Our target was a YARHG domain-containing protein from Methylobacterium, possibly just one domain of it. The site was a mostly helical surface mixing charged, polar and hydrophobic side chains, and the binder was a nanobody.

The target sequence: MAAAASIVLAGTLPALAQSCDELWYQRNLIYKEAGYCFKTANAIRSFGNAGCRFDNQADVPLSARDRAEVDSIRSMERSMRCAP

The starting nanobody: QVQLQESGGGLVQAGGSLRLSCAASGGTSSLKTMGWFRQAPGKEREFVAASYLRLPRTYYADSVRGRFTISRDNAKNTVYLEMNSLKPEDTAVYYCAADTRTSLLTIVNGNGEFWGQGTQVTVSS

Folding the sequences together gives this model.
Amino acid sequence: MAAAASIVLAGTLPALAQSCDELWYQRNLIYKEAGYCFKTANAIRSFGNAGCRFDNQADVPLSARDRAEVDSIRSMERSMRCAP
Amino acid sequence: QVQLQESGGGLVQAGGSLRLSCAASGGTSSLKTMGWFRQAPGKEREFVAASYLRLPRTYYADSVRGRFTISRDNAKNTVYLEMNSLKPEDTAVYYCAADTRTSLLTIVNGNGEFWGQGTQVTVSS
Repeated sequence: MAAAASIVLAGTLPALAQSCDELWYQRNLIYKEAGYCFKTANAIRSFGNAGCRFDNQADVPLSARDRAEVDSIRSMERSMRCAP
Repeated sequence: QVQLQESGGGLVQAGGSLRLSCAASGGTSSLKTMGWFRQAPGKEREFVAASYLRLPRTYYADSVRGRFTISRDNAKNTVYLEMNSLKPEDTAVYYCAADTRTSLLTIVNGNGEFWGQGTQVTVSS
């Protein structure tokens, strides 16, 4: 399932999807909007924790559509060999 | 049902400027992203610019970066595309798109949920 998503985006996308930093940002924005309380300095600096509700990423209530978006972005991060 | 209406297209000489508007109506509280695409005759539709509606983050195609600016007026549920230093290659029908997903990837890839009818921009040399 996840492997099929990686080939759709390479080489035809705007600069947005061409860097690990942008993929990291888009993935974590989904978590920010769902109420995740970030732990790393980079994420706190980028998104802040004001109004966050969930300390555990596993507990964040992502819709099925949001989970699919996160999975697609993680697949792209893996194909680009981005840092975890 | 969300409806998008573009306006502001027209004829302009190379080096000139235009400002496009896209007004969203109906069910708009769920919209999270909006963007602009364009299609020249005989060519595939291509991404131009996108923005979150409630976050200060915008993205541009390389061909327009530095010349075009996307902005928004949330009170009017409207996004704008300011086009400066226009070139004949910018001639196209410009389409507005909108989406309810948090990530911009769907709209940037041309898979936005809602689309306008388009407005013609013609840049003469």

Residues are numbered sequentially along each chain, not by an antibody scheme. Every structure and every effect on binding here came from a prediction model, not from a laboratory test. Each step made replacements in the parent sequence, meaning the best design up to that point, and was compared with it.

We began with L104->I in CDR3, which was predicted to make the nanobody bind better. The starting design had no reliable placement on the target, whereas I104 lay against target Q26 and hydrogen-bonded to it through the backbone. Isoleucine branches closer to the backbone than leucine and may have steadied the loop. This became the parent sequence.

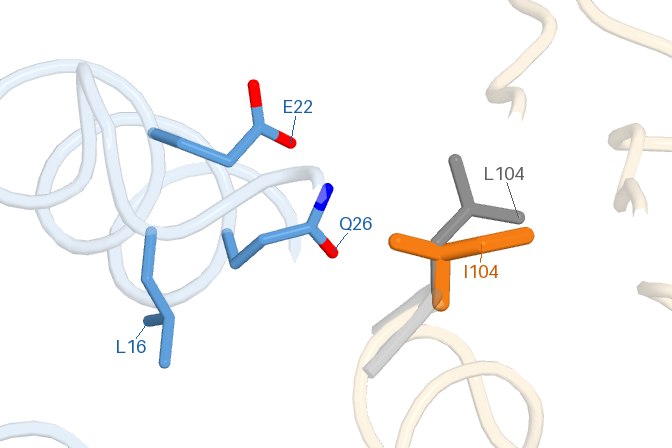
L104->I near target L16, E22 and Q26, with the old side chain gray, the new one orange and target residues blue, as in all close-ups. These views use one predicted model apiece and draw its polar contacts as dashes; the text follows the consensus of the predictions, so the two can differ.

The K32->G variant, changed in CDR1, fell far below the parent sequence in predicted binding. K32 had formed a salt bridge with target E33, and without it the model could not place the binder with confidence. Glycine removed the charge and probably loosened the loop too.

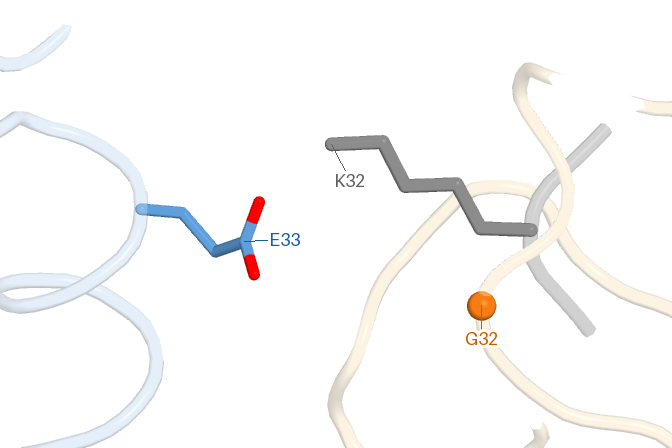
K32->G beside target E33.

For R101->E in CDR3, the predicted outcome was a loss of affinity. R101 had rested against target R65, positive against positive, so reversing the charge might have seemed helpful. Yet no dependable pose emerged, perhaps because the acidic target residues D66 and E69 were also nearby.

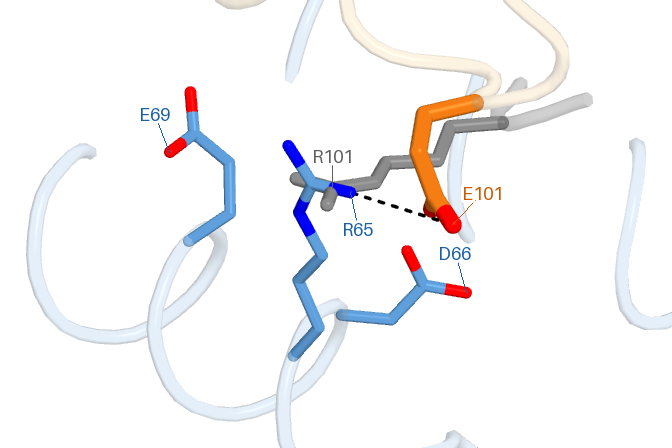
R101->E with target R65, D66 and E69.

In step four, the computed effect of Y52->H in CDR2 was favorable. The tyrosine had hydrogen-bonded to target Q26 and touched L29. Histidine kept only the hydrogen bond, while the backbone of binder S103 gained one to target E69. The smaller ring may have let CDR3 settle better, and we carried it forward.

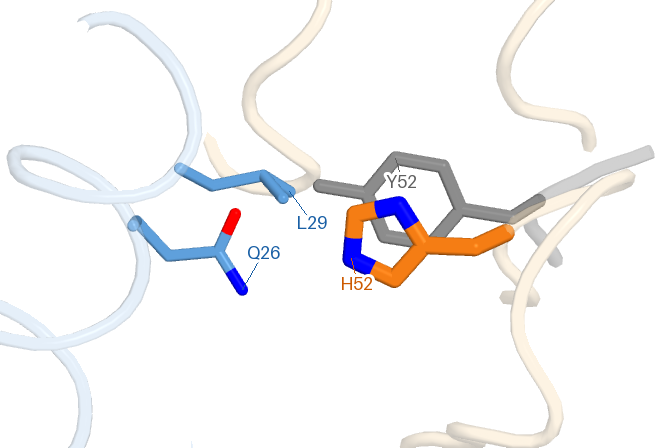
Y52->H next to target Q26 and L29.

K32->W/T102->N appeared, in the model, to impair binding severely. It removed the K32 salt bridge along with a CDR3 threonine that had nestled against target L29, I30 and E33 and hydrogen-bonded to E33. No trustworthy pose remained. Polar asparagine may have suited that greasy patch poorly, but either replacement could have been responsible.

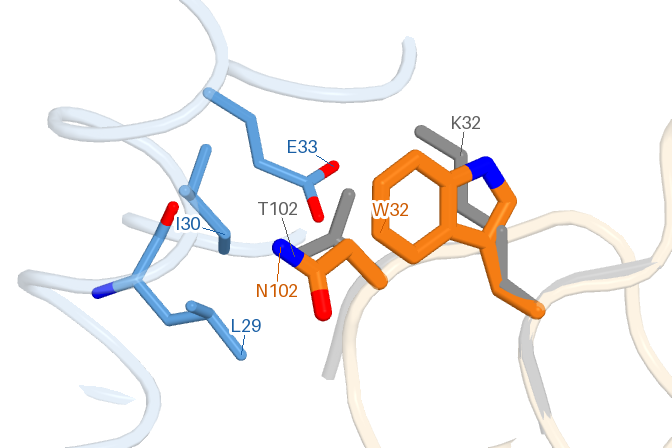
K32->W/T102->N laid onto the earlier design's pose, with target L29, I30 and E33.

Next, T100->H in CDR3 was predicted to make the nanobody bind worse. Threonine had hydrogen-bonded to target R65, which histidine only grazed, and binder Y59 lost its packing against target E22. The short hydroxyl side chain seemed a better fit than a ring.

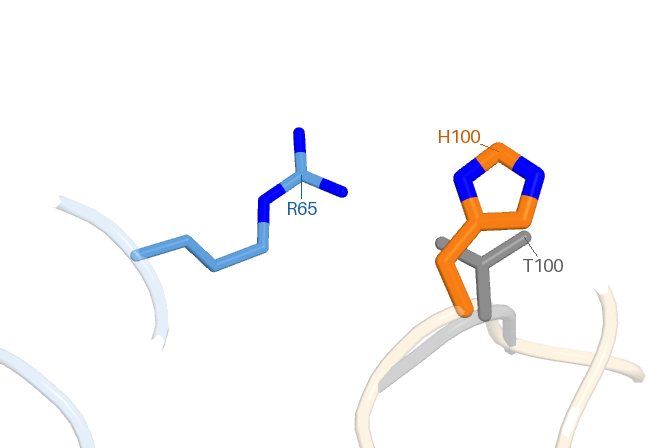
T100->H facing target R65.

The R54->Y/Y59->D variant, changed in CDR2, badly underperformed the parent sequence in modelled binding. R54 had no consistent partner, but Y59 had packed against target L16 and E22 and hydrogen-bonded to E22 and Q26. The variant had no credible pose. Swapping that ring for an acid near E22 was the likelier cause, though it was not tested alone.

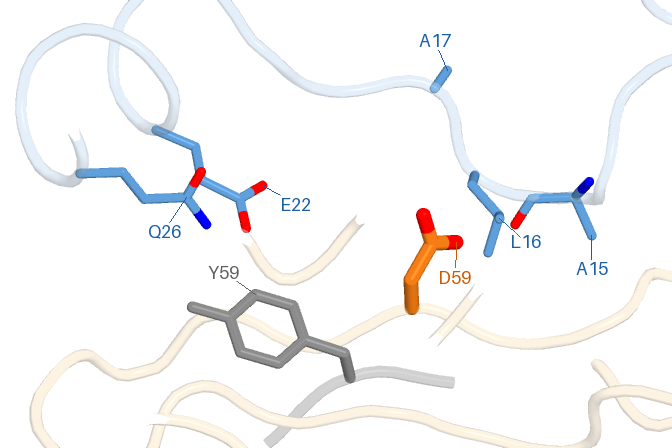
Y59->D among target A15, L16, A17, E22 and Q26.

For K32->N/R57->E, the prediction was a large loss of affinity. K32 had paired with target E33, while R57 in CDR2 had paired with target E22 and leaned on Y25. The model no longer settled on a placement, plausibly because the binder had given up positive charges that matched an acidic surface.

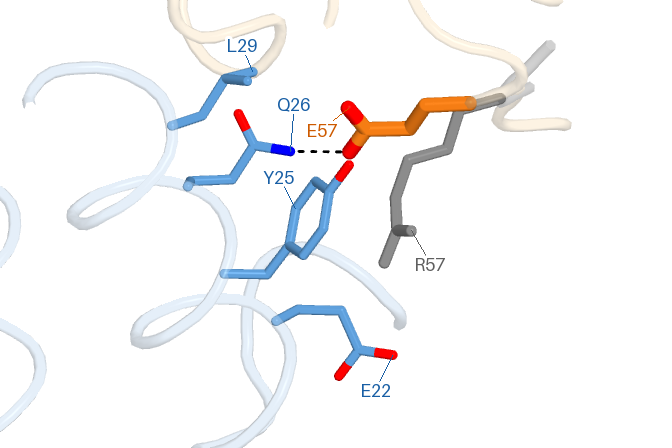
R57->E with target E22, Y25, Q26 and L29.

The computed effect of R57->S/L105->I was detrimental. Serine traded the salt bridge to target E22 for a hydrogen bond to Q26. In CDR3, residue 105 kept target Q26 and I73 but exchanged A17 for M76. The pose moved, and despite new contacts with target Y25 and E33, binder Y59 lost its hydrogen bonds and framework F47 left target P14. Those polar losses may have outweighed the gains.

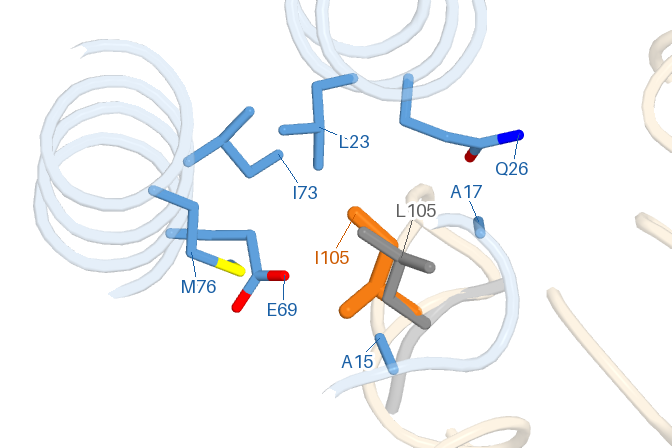
L105->I among target A17, L23, Q26, I73 and M76.

In step ten, T102->V/S103->L in CDR3 appeared to improve predicted binding. Valine gave up threonine's hydrogen bond to target E33, but packed against Q26, L29 and I30 and bonded to E69 through its backbone. Leucine lost serine's side-chain bond to E69, kept the backbone one and reached target M76.

The binder shifted, bringing its H52 and L55 against target Q26, while its F47, Y59 and I104 each gave up some contact. Nonpolar side chains probably suited these hydrophobic neighbors, with the backbone still satisfying E69. The pair shared the credit and entered the parent sequence together.

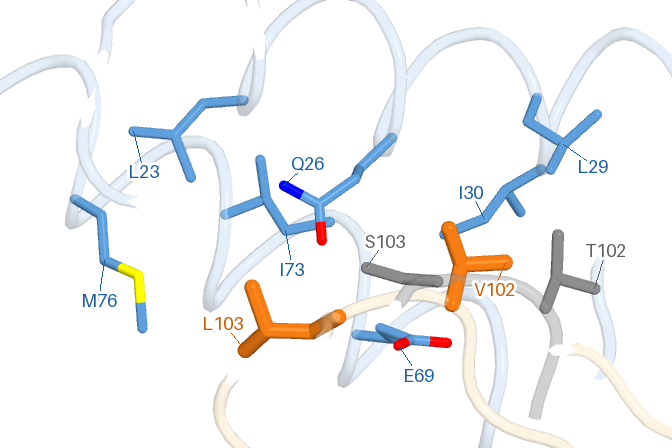
T102->V/S103->L with target Q26, L29, I30, E69 and M76.

R101->E, tried on this new background, was predicted to make binding much worse. The arginine had packed against target E69, still close to R65. Glutamate put a negative charge beside E69, the pose shifted, and binder E113 lost its salt bridge to target R65. Repulsion from E69 would account for both attempts at this replacement.

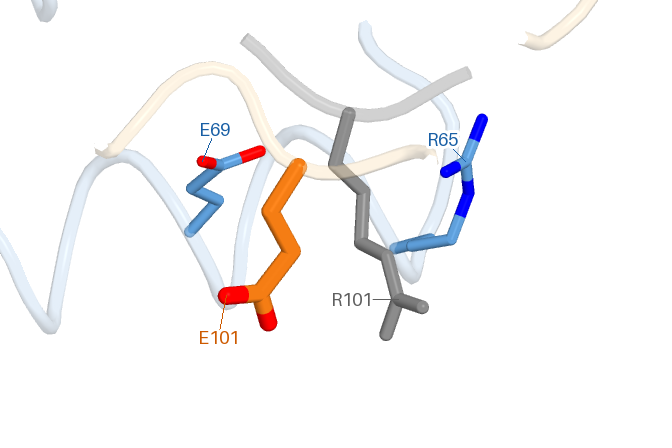
R101->E near target R65 and E69.

The L103->N variant trailed the parent sequence in predicted binding. Asparagine preserved the backbone bond to target E69 but lost the packing on M76, and binder I104 lost its backbone bond to target Q26. This suggested that leucine's hydrophobic side chain mattered in its own right.

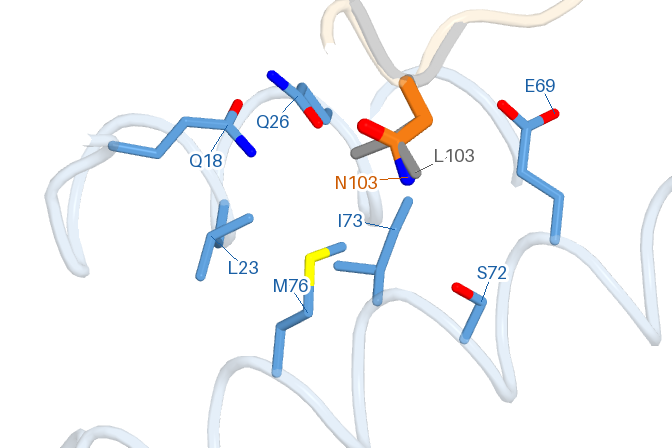
L103->N with target Q26, E69, I73 and M76.

For I104->Y, the model predicted a steep loss of affinity. I104 had hydrogen-bonded to target Q26 through its backbone, which tyrosine could in principle also do, yet no reliable pose was found. With leucine also faring worse than isoleucine, this position seemed sensitive to side-chain shape.

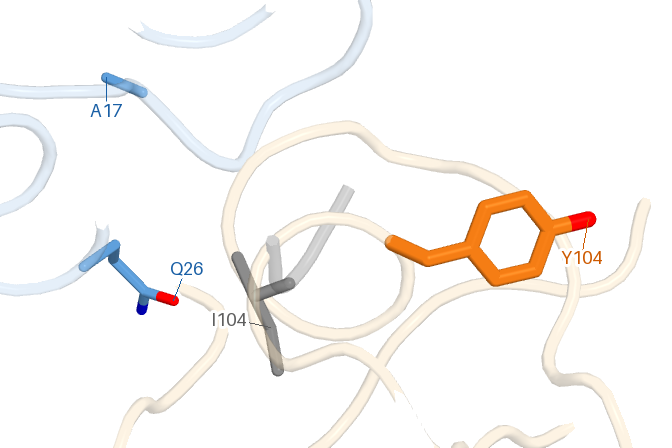
I104->Y beside target A17 and Q26.

The computed effect of L105->I alone was essentially neutral. Leucine had rested on target Q18, whereas isoleucine only brushed Q18 and M76. Binder L103 picked up target I73 as binder Y59 let go of target L16. These changes apparently balanced, and we kept the parent sequence.

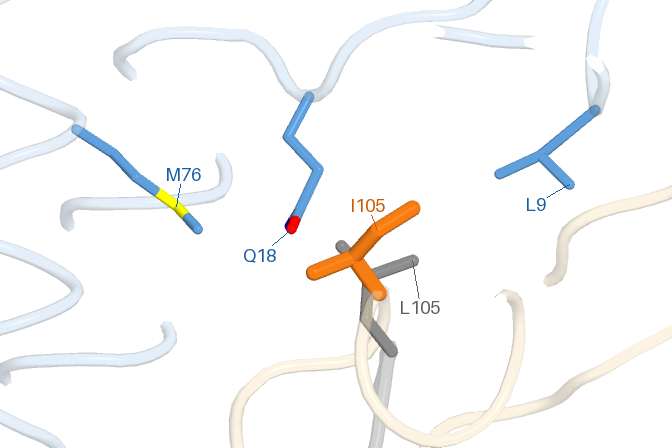
L105->I with target L9, Q18 and M76.

Y59->G/V102->A appeared to impair modelled binding heavily. It stripped away the tyrosine that had packed on target L16 and E22 and hydrogen-bonded to E22, and it shortened the valine lying against target Q26, L29 and I30. The placement became uncertain, probably from lost packing at one position or both.

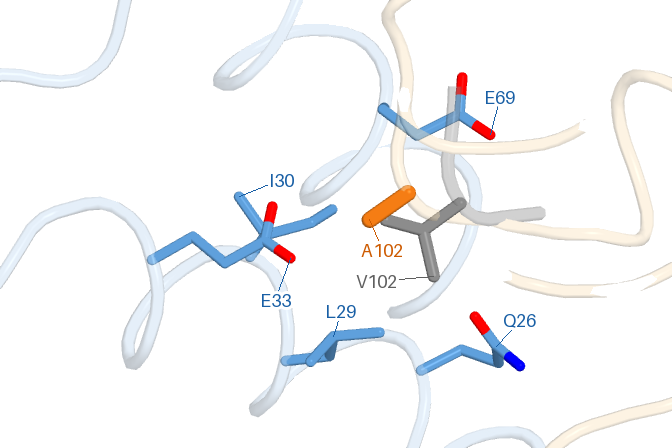
V102->A near target Q26, L29, I30 and E69.

R57->P/V102->L was predicted to make the nanobody bind far worse, leaving no convincing pose. Proline removed the salt bridge to target E22 and restricted the CDR2 backbone. Leucine may have been too bulky for valine's place against target L29 and I30, but the two effects could not be separated.

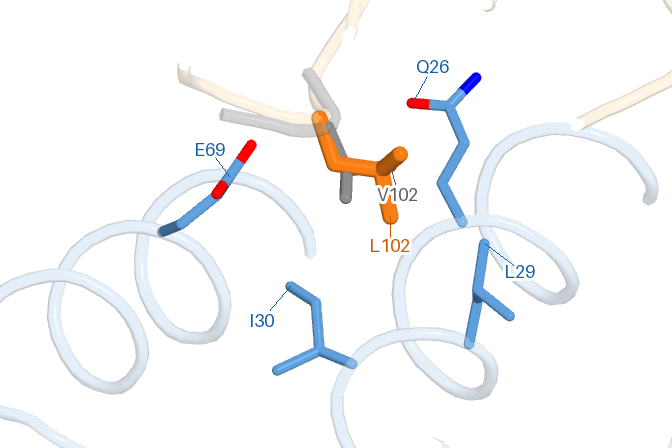
V102->L against target Q26, L29, I30 and E69.

The L55->G/P56->R variant, changed in CDR2, outperformed the parent sequence in predicted binding. L55 had packed against target Y25, Q26 and L29, and glycine retained only glancing contact. But where proline had made no lasting contact, R56 formed a backbone hydrogen bond to target Y25.

The pose shifted: binder H52, I104 and V108 gained packing on target L29, Q26 and L13, respectively, while binder Y59 left target L16. A more flexible loop may have allowed a better overall fit. Both replacements were carried forward.

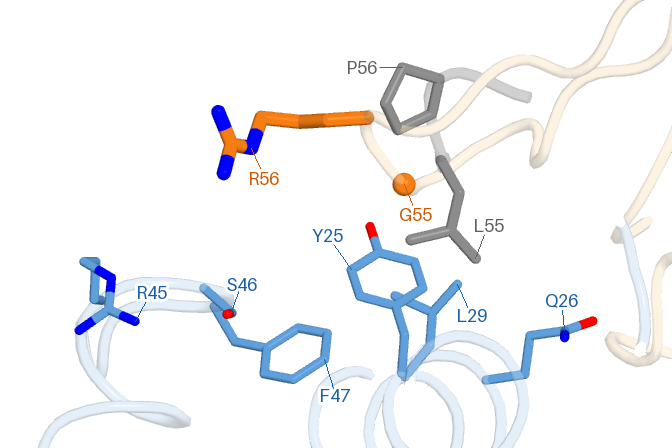
L55->G/P56->R with target Y25, Q26 and L29.

For K32->Y/L53->V, the predicted outcome was a loss of affinity. Tyrosine replaced the salt bridge to target E33 with packing on I30 and E33, while CDR2 position 53 had no stable contact before or after. The pose moved and binder V102 gained packing on target E69, but the added packing apparently did not make up for the missing charge.

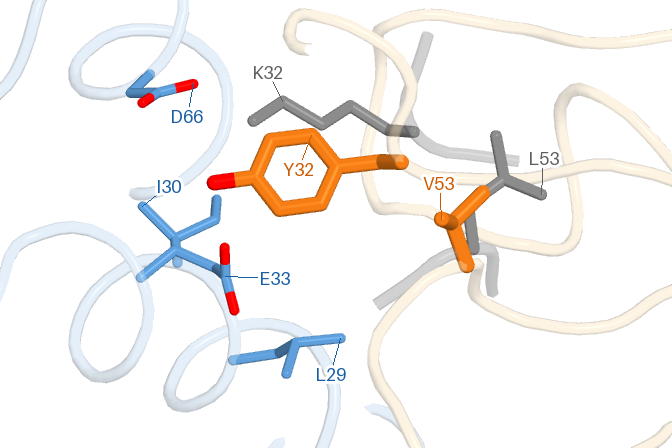
K32->Y/L53->V with target L29, I30, E33 and D66.

The best design overall therefore combined Y52->H/L55->G/P56->R/T102->V/S103->L/L104->I. Its predicted binding was far better than that of the starting nanobody, and its interface was modelled with confidence.

Its sequence: QVQLQESGGGLVQAGGSLRLSCAASGGTSSLKTMGWFRQAPGKEREFVAASHLRGRRTYYADSVRGRFTISRDNAKNTVYLEMNSLKPEDTAVYYCAADTRVLILTIVNGNGEFWGQGTQVTVSS

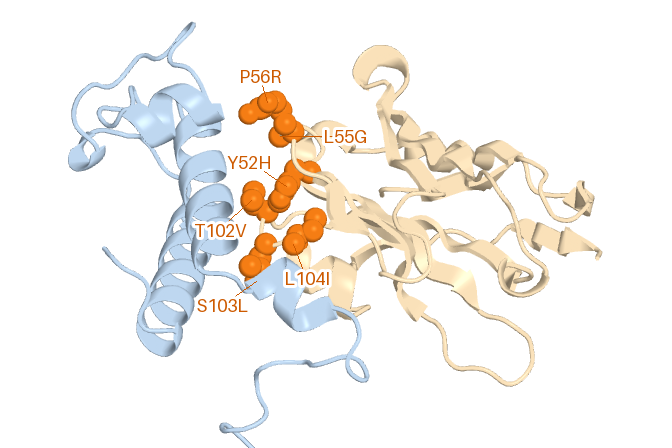
The whole final complex, with the target pale blue, the binder pale orange and side chains that differ from the start as orange spheres.

So what did this target want? The predictions favored positive side chains facing its acids: binder K32 and R54 at target E33, R57 at target D21 and E22, and R101 against target E69. They also favored an aliphatic stretch in CDR3, with binder V102 on target L29 and I30, L103 on M76, and I104 on A17 and Q26, its backbone hydrogen-bonding to target E69 and Q26. Binder L105, F47 and V108 added packing around target L13, A17 and Q18, and position 105 tolerated isoleucine.

Around that core, the favored design had a compact histidine at 52 against target Q26 and L29, a tyrosine at 59 bonding to target E22, and a threonine at 100 bonding to target R65. Glycine and arginine at 55 and 56 were favored as a pair, with a backbone bond to target Y25.

The predictions argued against glutamate at binder position 101, histidine at 100, asparagine at 103 and tyrosine at 104. Every variant that gave up K32 also fared worse. So did those that replaced R57 or Y59 or resized V102, although that evidence came only from combined replacements.